# Reading a minibinder interface against an Fe-S hydro-lyase

The target is a protein containing an Fe-S hydro-lyase catalytic domain of the tartrate dehydratase alpha type, and the binder is a helical miniprotein of 71 residues.

Target sequence: MITKKLIKDVTINILKRAETTLPEDVKQALSRAYEQETNEIARVQLKAMLENVKLAEELQRPLCQDTGLPLFYVTLGRGGWSGSGNINVNFDDIERGIREGVREATKTIPLRPNVVNPITREGGETNTGDGIPHINYKIADFNVNELELLVFPKGGGSENVGAFAMLTPKPEEETVEEIKKFVLDAVLNAAGKPCPPTVIGIGIGGSADMAMSLAKTALLRPIGVRNGDDRVARIESELLEAVNGTGIGPMGLGGKTTALDVHIETADTHITSLPVAINFQCWVARKASARIYSSGEVEYLW

Starting binder: GEEEELRKLRELVIKYMRQIEEDGDLYLVDQFDEEDLENEDFLSWYMQLATLYMQQYHGQEELARDFAEIF

Structure prediction before any mutation:
């Protein structure tokens, strides 16, 4: 059985991983950006980023002073529902385990206490609060007896420059051009604020809240992995080229690489609607996850 | 040499720590001990986080010059 204590211990571990190490795909993307860069200022910025990654991991200390808002994704395996074997989860244990893990990690890593009341701006020392840590639940499409816990510490700089528009649907070619225009305008308005080079997540379709959610989950896709729909993949590639043509560059100081990648997630939408959302992840593209089996065995994925 | 680079690093760390303390953001300031002034890896890590802070809250152009001097 998956216990509160197990959830707490895993939460602390993946927070430590996320805050002190970058995923391999992000490290490789930063390296390629450095190798390709010819602007002297941009090269200095990228070299500094690569040294930061090395030092943070060696010292087991945070990659960034803004250690982020604690956001979690819990994916429940679908396999137990078919009658072969079940993940025995108590949702109260999941939620309390995560909350207690965040509270302890804030003391021990340590994390910056970033969580405040949205109106009074009063906050505790724990990175916990009303609705925080935020937990997104999903049921997996695959038939396995496991729970996946992912942490996505989201920095304020990149969160604050996201955008949303309800566009007017048009014939396909014009619709794609309107989406590209919206995205490029948002990137230009964001400039250096999200600490480029960024990962850009775009949500298209659904309802307004769905598009925003899709944009954020698009940030979780590994760099270099195109959308499975060839038409969407082509838009991703064309936007990446356009974004990197802006010249915003590392930290907004000029250069060839403004974004490491552009990821688009879509959902079908109302015939009269075209919701489009954009969210950014800074070059400190933190995340980590673990798979927890009904046996209590834990597999750390990144 | 190596001692000159460490001296420059200490000076920049102290400069940025004073600004962060003046801003009232104690998280990064509270992680700093006097003995850390002799630990090059700690100073380099601290400087990197302080640079990210300064870029977020104080602008980027002058920081690029300071940062280039170390790297």
């Amino acid at each position: 059985m998956i216990t509160k204590k197990l959830i707490k211990d895993v939460t602390i571990n993946i927070l430590k991983r996320a805050e002190t190490t970058l995923p391999e795909d992000v490290k490789q993307a930063l390296s390629r950006a450095y190798e390709q860069e010819t602007n002297e200022i941009a090269r200095v910025q990228l070299k500094a980023m690569l040294e930061n990654v090395k030092l943070a991991e060696e010292l087991q200390r945070p990659l960034c002073q803004d250690t982020g808002l604690p956001l979690f994704y819990v994916t429940l395996g679908r396999g137990g529902w078919s009658g072969s074997g079940n993940i025995n989860v108590n949702f109260d244990d999941i939620e309390r385990g995560i909350r207690e893990g965040v509270r302890e990690a804030t003391k021990t890593i340590p994390l910056r206490p970033n969580v405040v009341n949205p109106i009074t701006r009063e906050g505790g020392e724990t990175n916990t609060g009303d609705g925080i840590p935020h937990i997104n639940y999903k049921i997996a499409d695959f038939n396995v007896n496991e729970l996946e816990l992912l942490v996505f510490p989201k920095g304020g700089g990149s969160e604050n420059v996201g955008a949303f528009a309800m566009l007017t649907p048009k014939p396909e070619e014009e619709t794609v051009e309107e989406i590209k225009k919206f995205v490029l305008d948002a990137v230009l308005n964001a400039a250096g604020k999200p600490c480029p080079p960024t990962v850009i997540g775009i949500g298209i379709g659904g309802s307004a809240d769905m598009a925003m959610s899709l944009a954020k989950t698009a940030l979780l896709r590994p760099i270099g992995v195109r959308n499975g729909d060839d038409r969407v993949a082509r838009i991703e590639s064309e936007l990446l080229e356009a974004v990197n043509g802006t010249g915003i560059g590392p930290m907004g100081l000029g250069g060839k690489t403004t974004a490491l990648d552009v990821h688009i997630e879509t959902a079908d939408t109302h015939i009269t609607s075209l919701p489009v959302a954009i969210n950014f992840q800074c070059w400190v593209a933190r995340k980590a996850s673990a798979r927890i089996y009904s046996s209590g065995e834990v597999e750390y994925l990144w | 040499g190596e001692e000159e680079e460490l001296r420059k690093l200490r000076e920049l760390v102290i400069k940025y720590m004073r600004q962060i303390e003046e801003d009232g953001d104690l998280y990064l300031v509270d992680q700093f001990d006097e003995e850390d002034l002799e630990n090059e890896d700690f100073l380099s890590w601290y400087m990197q986080l302080a640079t990210l802070y300064m870029q977020q809250y104080h602008g980027q152009e002058e920081l690029a010059r300071d940062f280039a001097e170390i790297f």

The site on the target combines a helical face, running from E40 to L59, with several loops, including R61 to T67, P110 to R112, G192 to C195 and M251 to L253. All structures and outcomes here are computed predictions, not measurements from an assay.

Each trial mutates the template, meaning the best binder so far, and is compared with it.

## Trial 1: D25->S

Binder D25 sits in a loop, and serine removes its negative charge. The starting design has no reliable placement on the target, so its contacts are unknown. The result is a predicted loss. The variant cannot be placed either, which leaves the cause open, and D25 stays.

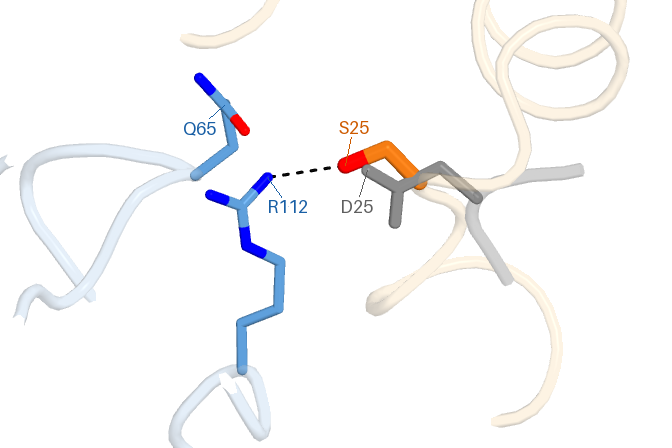
D25->S near target Q65 and R112, with the old side chain in gray, the new one in orange and target residues in blue. Throughout, dashed lines are the polar contacts of just the one model drawn; the description keeps to bonds found in a majority of the models.

## Trial 2: L28->S

This mutation swaps a hydrophobic residue in binder helix 2, with no known target partners, for a small polar one. It is predicted to impair binding and is dropped. The binding mode remains uncertain, although serine's lower helix propensity may contribute to the loss.

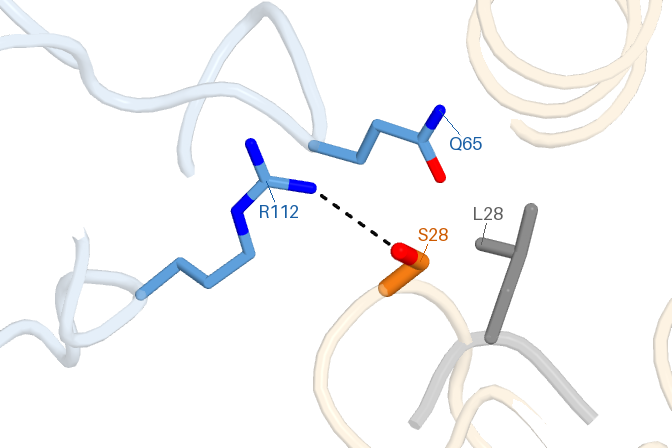
L28->S near target Q65 and R112, with the old binder superposed on the new pose.

## Trial 3: L49->F

Binder L49, in helix 4 and also without assignable contacts, becomes a larger aromatic residue. The prediction is essentially unchanged, so the template keeps leucine. Extra hydrophobic bulk here does not settle the binder into a clear orientation.

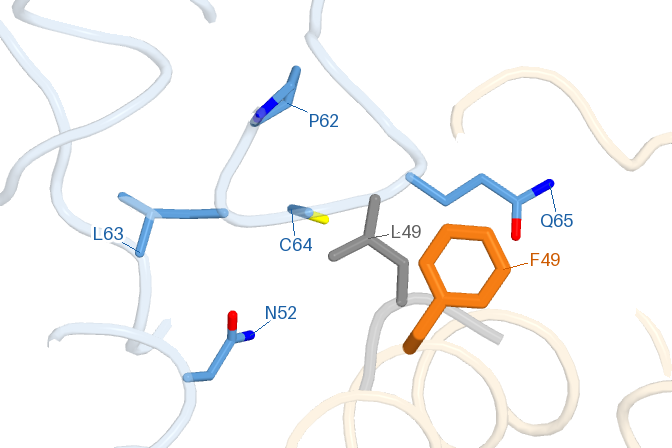
L49->F with target N52 and P62 through Q65.

## Trial 4: D25->Q, F42->Y and Q60->M

The binder loses a loop charge at D25, adds a hydroxyl at F42 in helix 4, and turns hydrophobic at Q60 in helix 5. None of the old residues has dependable contacts. Together the mutations give a predicted loss and are discarded. With the pose still unresolved, the cost cannot be traced to any one of them.

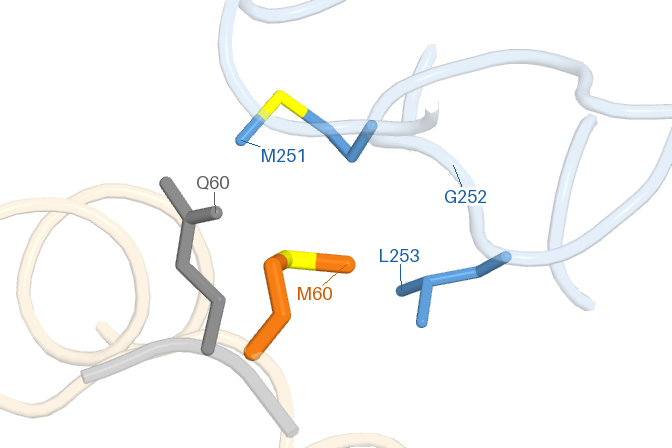
Q60->M beside target M251, G252 and L253, with the old binder overlaid on the new pose.

## Trial 5: Y53->E

An acid replaces the aromatic ring of binder Y53, a helix 4 residue whose partners are undefined in this template. The modelled interface deteriorates, and tyrosine stays. There is no trustworthy geometry to show whether the missing ring or the added charge is responsible.

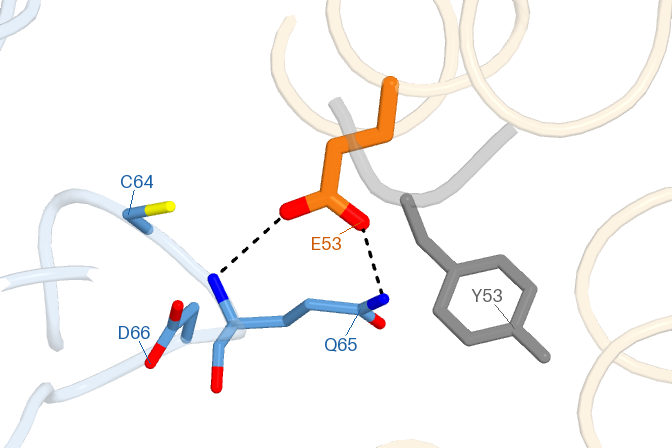
Y53->E with target C64, Q65 and D66.

## Trial 6: L52->S

Binder L52, likewise in helix 4 with no established contacts, shrinks to serine. The result is a large predicted gain, and this variant becomes the template.

The binder now adopts a well-defined pose, in which S52 only grazes target C64, Q65, C195 and M251. Since serine contributes so little contact itself, the likely benefit is clearance: leucine may be too bulky to let the helix seat against these loops.

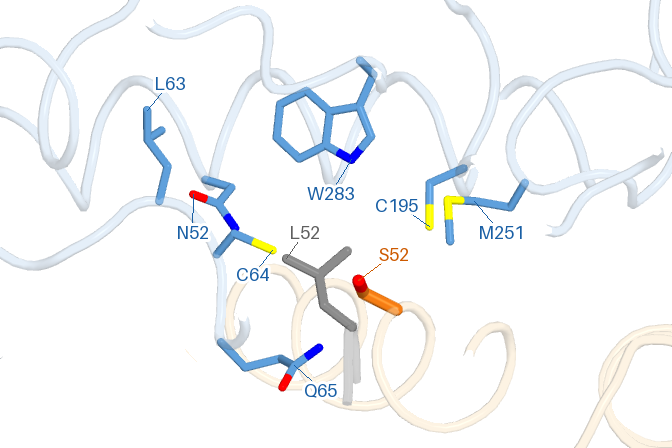
L52->S among target residues including C64, Q65, C195 and M251.

## Trial 7: F71->Q

F71, the binder's C-terminal residue, rests against target E40, I41 and V44. Changing it to glutamine is predicted to impair binding severely, so F71 is retained.

The variant no longer has a reliable pose. The ring probably anchors this end of the binder by covering the hydrophobic patch at target I41 and V44, a job for which a polar amide is poorly suited.

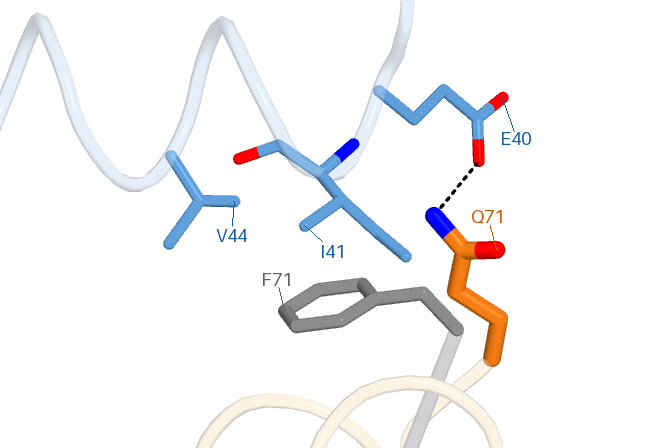
F71->Q beside target E40, I41 and V44.

## Trial 8: S44->M

Binder S44, in helix 4, lies against target A48 and E51. With methionine in its place, the modelled interface improves greatly, and the mutation joins the template.

M44 has the same partners, but its longer, nonpolar side chain plausibly fills the space between the helices better. Elsewhere, binder E40 gains a salt bridge to target K47, binder D41 meets target E51, and the backbone of binder Q31 hydrogen-bonds to target R61. Binder Y27 loses its contact with target Q65. Some of the benefit may therefore come from a broader adjustment in fit.

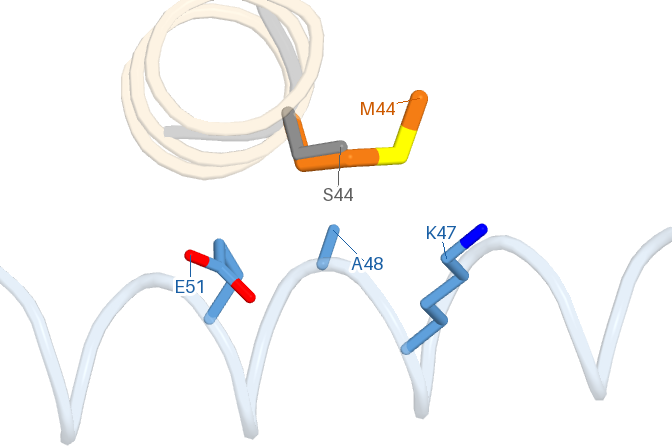
S44->M with target K47, A48 and E51.

## Trial 9: Y53->F

In the current template, binder Y53 packs against target Q65, and phenylalanine removes only its hydroxyl. A large predicted loss follows, leaving the template as it is.

The binder's placement becomes uncertain again, which the packing contact alone does not explain. Glutamate also fares worse here, on an earlier template, so the position may need both the ring and its polar tip.

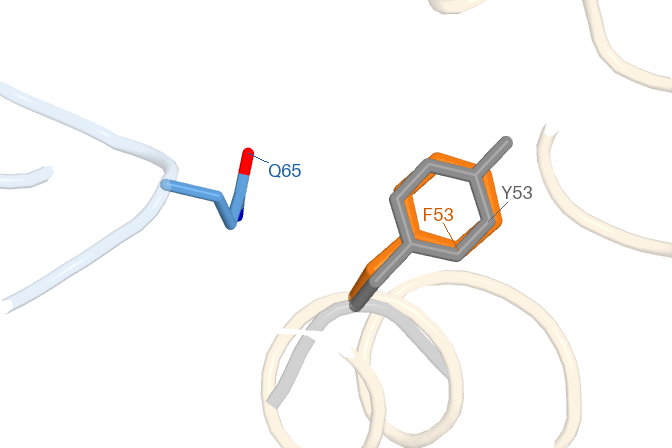
Y53->F next to target Q65.

## Trial 10: E5->H, L49->G and F71->D

Binder E5, in helix 1, sits near the similarly charged target E40. Binder L49 contacts target C64, while binder F71 covers target E40, I41 and V44. On mutating all three, the modelled interface deteriorates sharply, and none is kept.

H5 just brushes target V44, G49 hardly reaches target Q65, and D71 puts a negative charge against target E40. The salt bridge from binder D25 to target R112 disappears, as do hydrogen bonds to target P110 and R61. A new salt bridge from binder E2 to target K47 and added packing on target L55 do not compensate. Trial 7 makes the loss of F71 a reasonable suspect, but glycine could also destabilize helix 4.

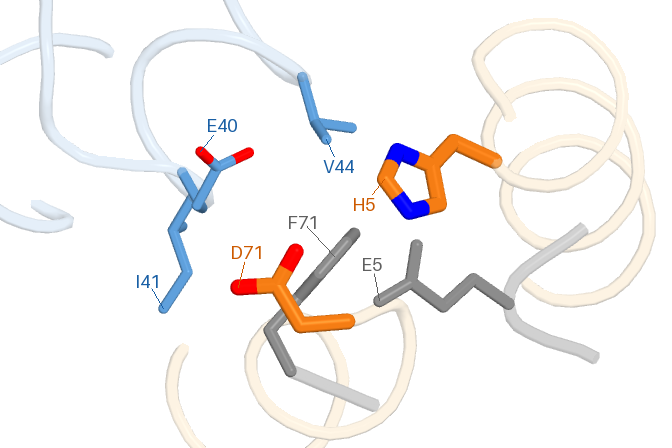
F71->D and E5->H with target E40, I41 and V44.

## Trial 11: Q48->W, L49->Y and F71->T

Binder Q48, in helix 4, hydrogen-bonds to target N52 and lies against target A48, M49 and W283. Binder L49 touches target C64, and binder F71 covers the patch around target I41. This combination is predicted to impair binding heavily and is not carried forward.

W48 spreads over target M49, N52, C64, C195, M251, W283 and V284, but without the hydrogen bond. Y49 contacts target C64 and Q65, and T71 retains only target I41. Binder Y27 and Q31 lose their links to target P110 and R61, respectively. Touching more residues does not guarantee a better fit: the large rings may crowd the site, though losing F71 could account for the result by itself.

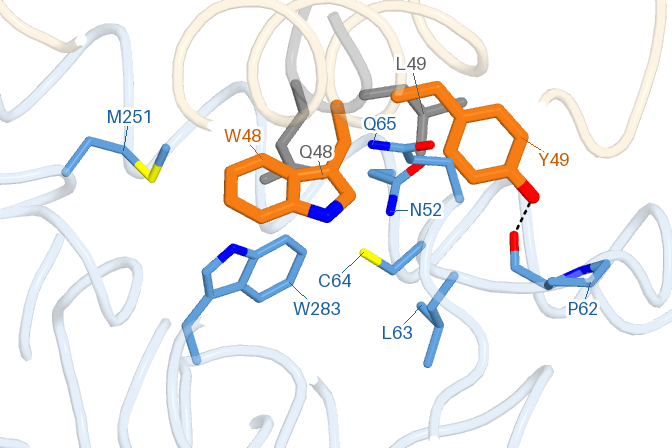
Q48->W and L49->Y with target N52, P62 through Q65, M251 and W283.

## Trial 12: W45->Y, M47->L and L49->Q

All three positions lie in binder helix 4. W45 leans on target N52, L55, L59 and R61, M47 on target V44, and L49 on target C64. The outcome is a predicted gain, and all three mutations enter the template.

Q49 keeps the C64 contact while hydrogen-bonding to target N52 and the backbone of target P62, L63 and Q65. Y45 gives up L59 but adds a hydrogen bond to the target P62 backbone, and L47 only skims target V44 and A48. Binder Y46 gains a hydrogen bond to target R61 as binder Q31 loses its own, and several packing contacts shift.

The likely lesson is that this target loop offers backbone polar groups that glutamine can satisfy and leucine cannot. No variant isolates Q49, however, so the credit belongs to the set.

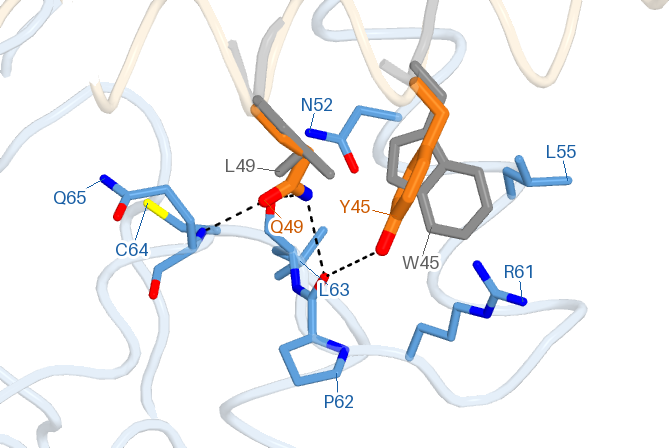
W45->Y and L49->Q with target N52, L55 and R61 through Q65.

## Trial 13: A68->E

Binder A68, in helix 5, makes only glancing contact with target I41. Glutamate leaves predicted binding about level, and alanine stays. E68 touches I41 just as lightly, suggesting a peripheral position with room for a charged side chain.

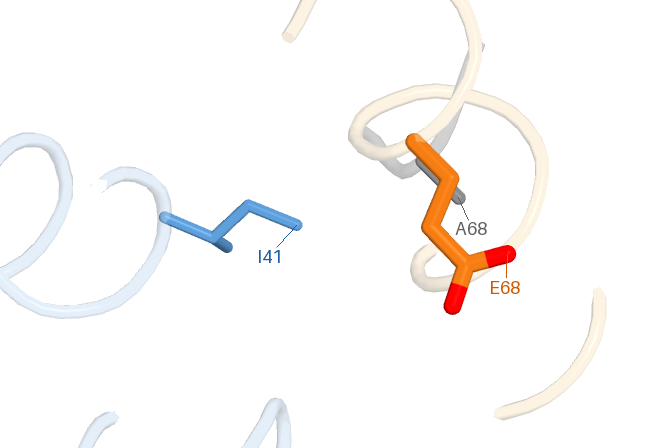
A68->E near target I41.

## Trial 14: Q60->A

Binder Q60, in helix 5, sits against target G252 and hydrogen-bonds to its backbone. Trimming it to alanine is neutral in the prediction, so the template is unchanged.

A60 makes only faint contact with target L253, and hydrogen bonds from binder S52 to target Q65 and binder Q55 to target G192 are lost. Meanwhile, binder L28, Q56 and L63 gain packing on target Q65, G157 and L253, respectively. These changes may offset one another.

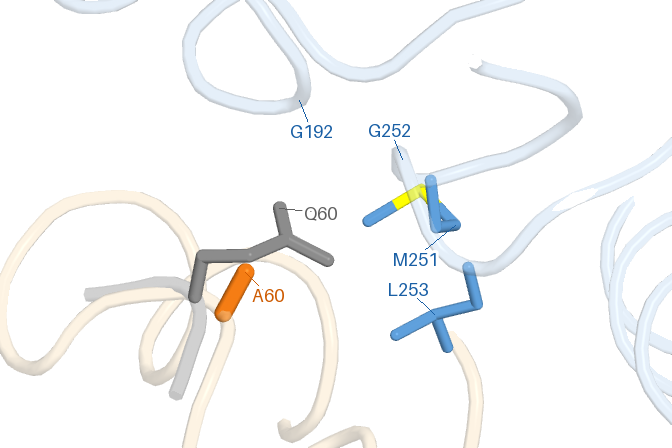
Q60->A with target G192, M251, G252 and L253.

## What this target wants from a binder

The best design is the one from trial 12, carrying S44->M, W45->Y, M47->L, L49->Q and L52->S. It shows a large predicted gain over the start and has a confidently modelled interface.

Final binder: GEEEELRKLRELVIKYMRQIEEDGDLYLVDQFDEEDLENEDFLMYYLQQATSYMQQYHGQEELARDFAEIF

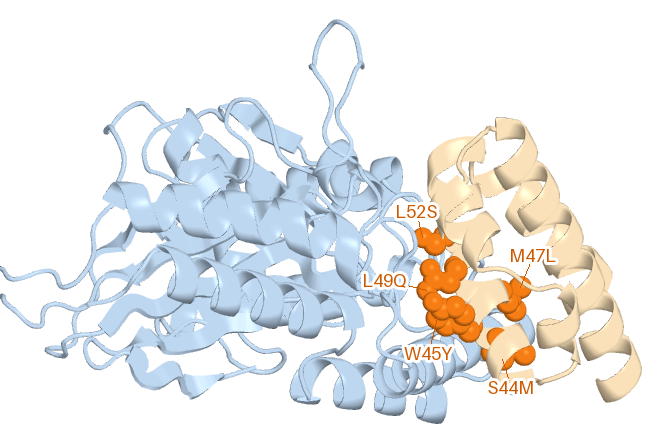
The whole final complex, with the target in pale blue, the binder in pale orange and side chains that differ from the start as orange spheres.

The predictions favor an interface built on binder helix 4. Facing the target helix, they favor methionine over serine at binder position 44, with F42 nearby covering target L55 and L59. Facing the loops, they favor a small residue at 52, tyrosine at 53 and, as part of a set, the hydrogen-bonding Y45 and Q49. Binder Q55 and Q56 extend this polar network to the target G192 and M251 backbone and to target Q65 and D66.

On one flank, binder F67 and F71 cover the hydrophobic surface around target I41. On the other, binder Y27 lies along target P110 to R112, and binder D25 pairs with R112. Binder positions 60 and 68 appear more tolerant, at least of alanine and glutamate respectively.

The predictions argue against leucine's bulk at binder position 52, a polar replacement for F71, and exchanging Y53 for phenylalanine or glutamate. Serine at 25 or 28 also fares worse, though only tested on the starting design. Glycine at 49 and paired large aromatics at 48 and 49 deserve caution, but that evidence is weaker because those variants also lack F71.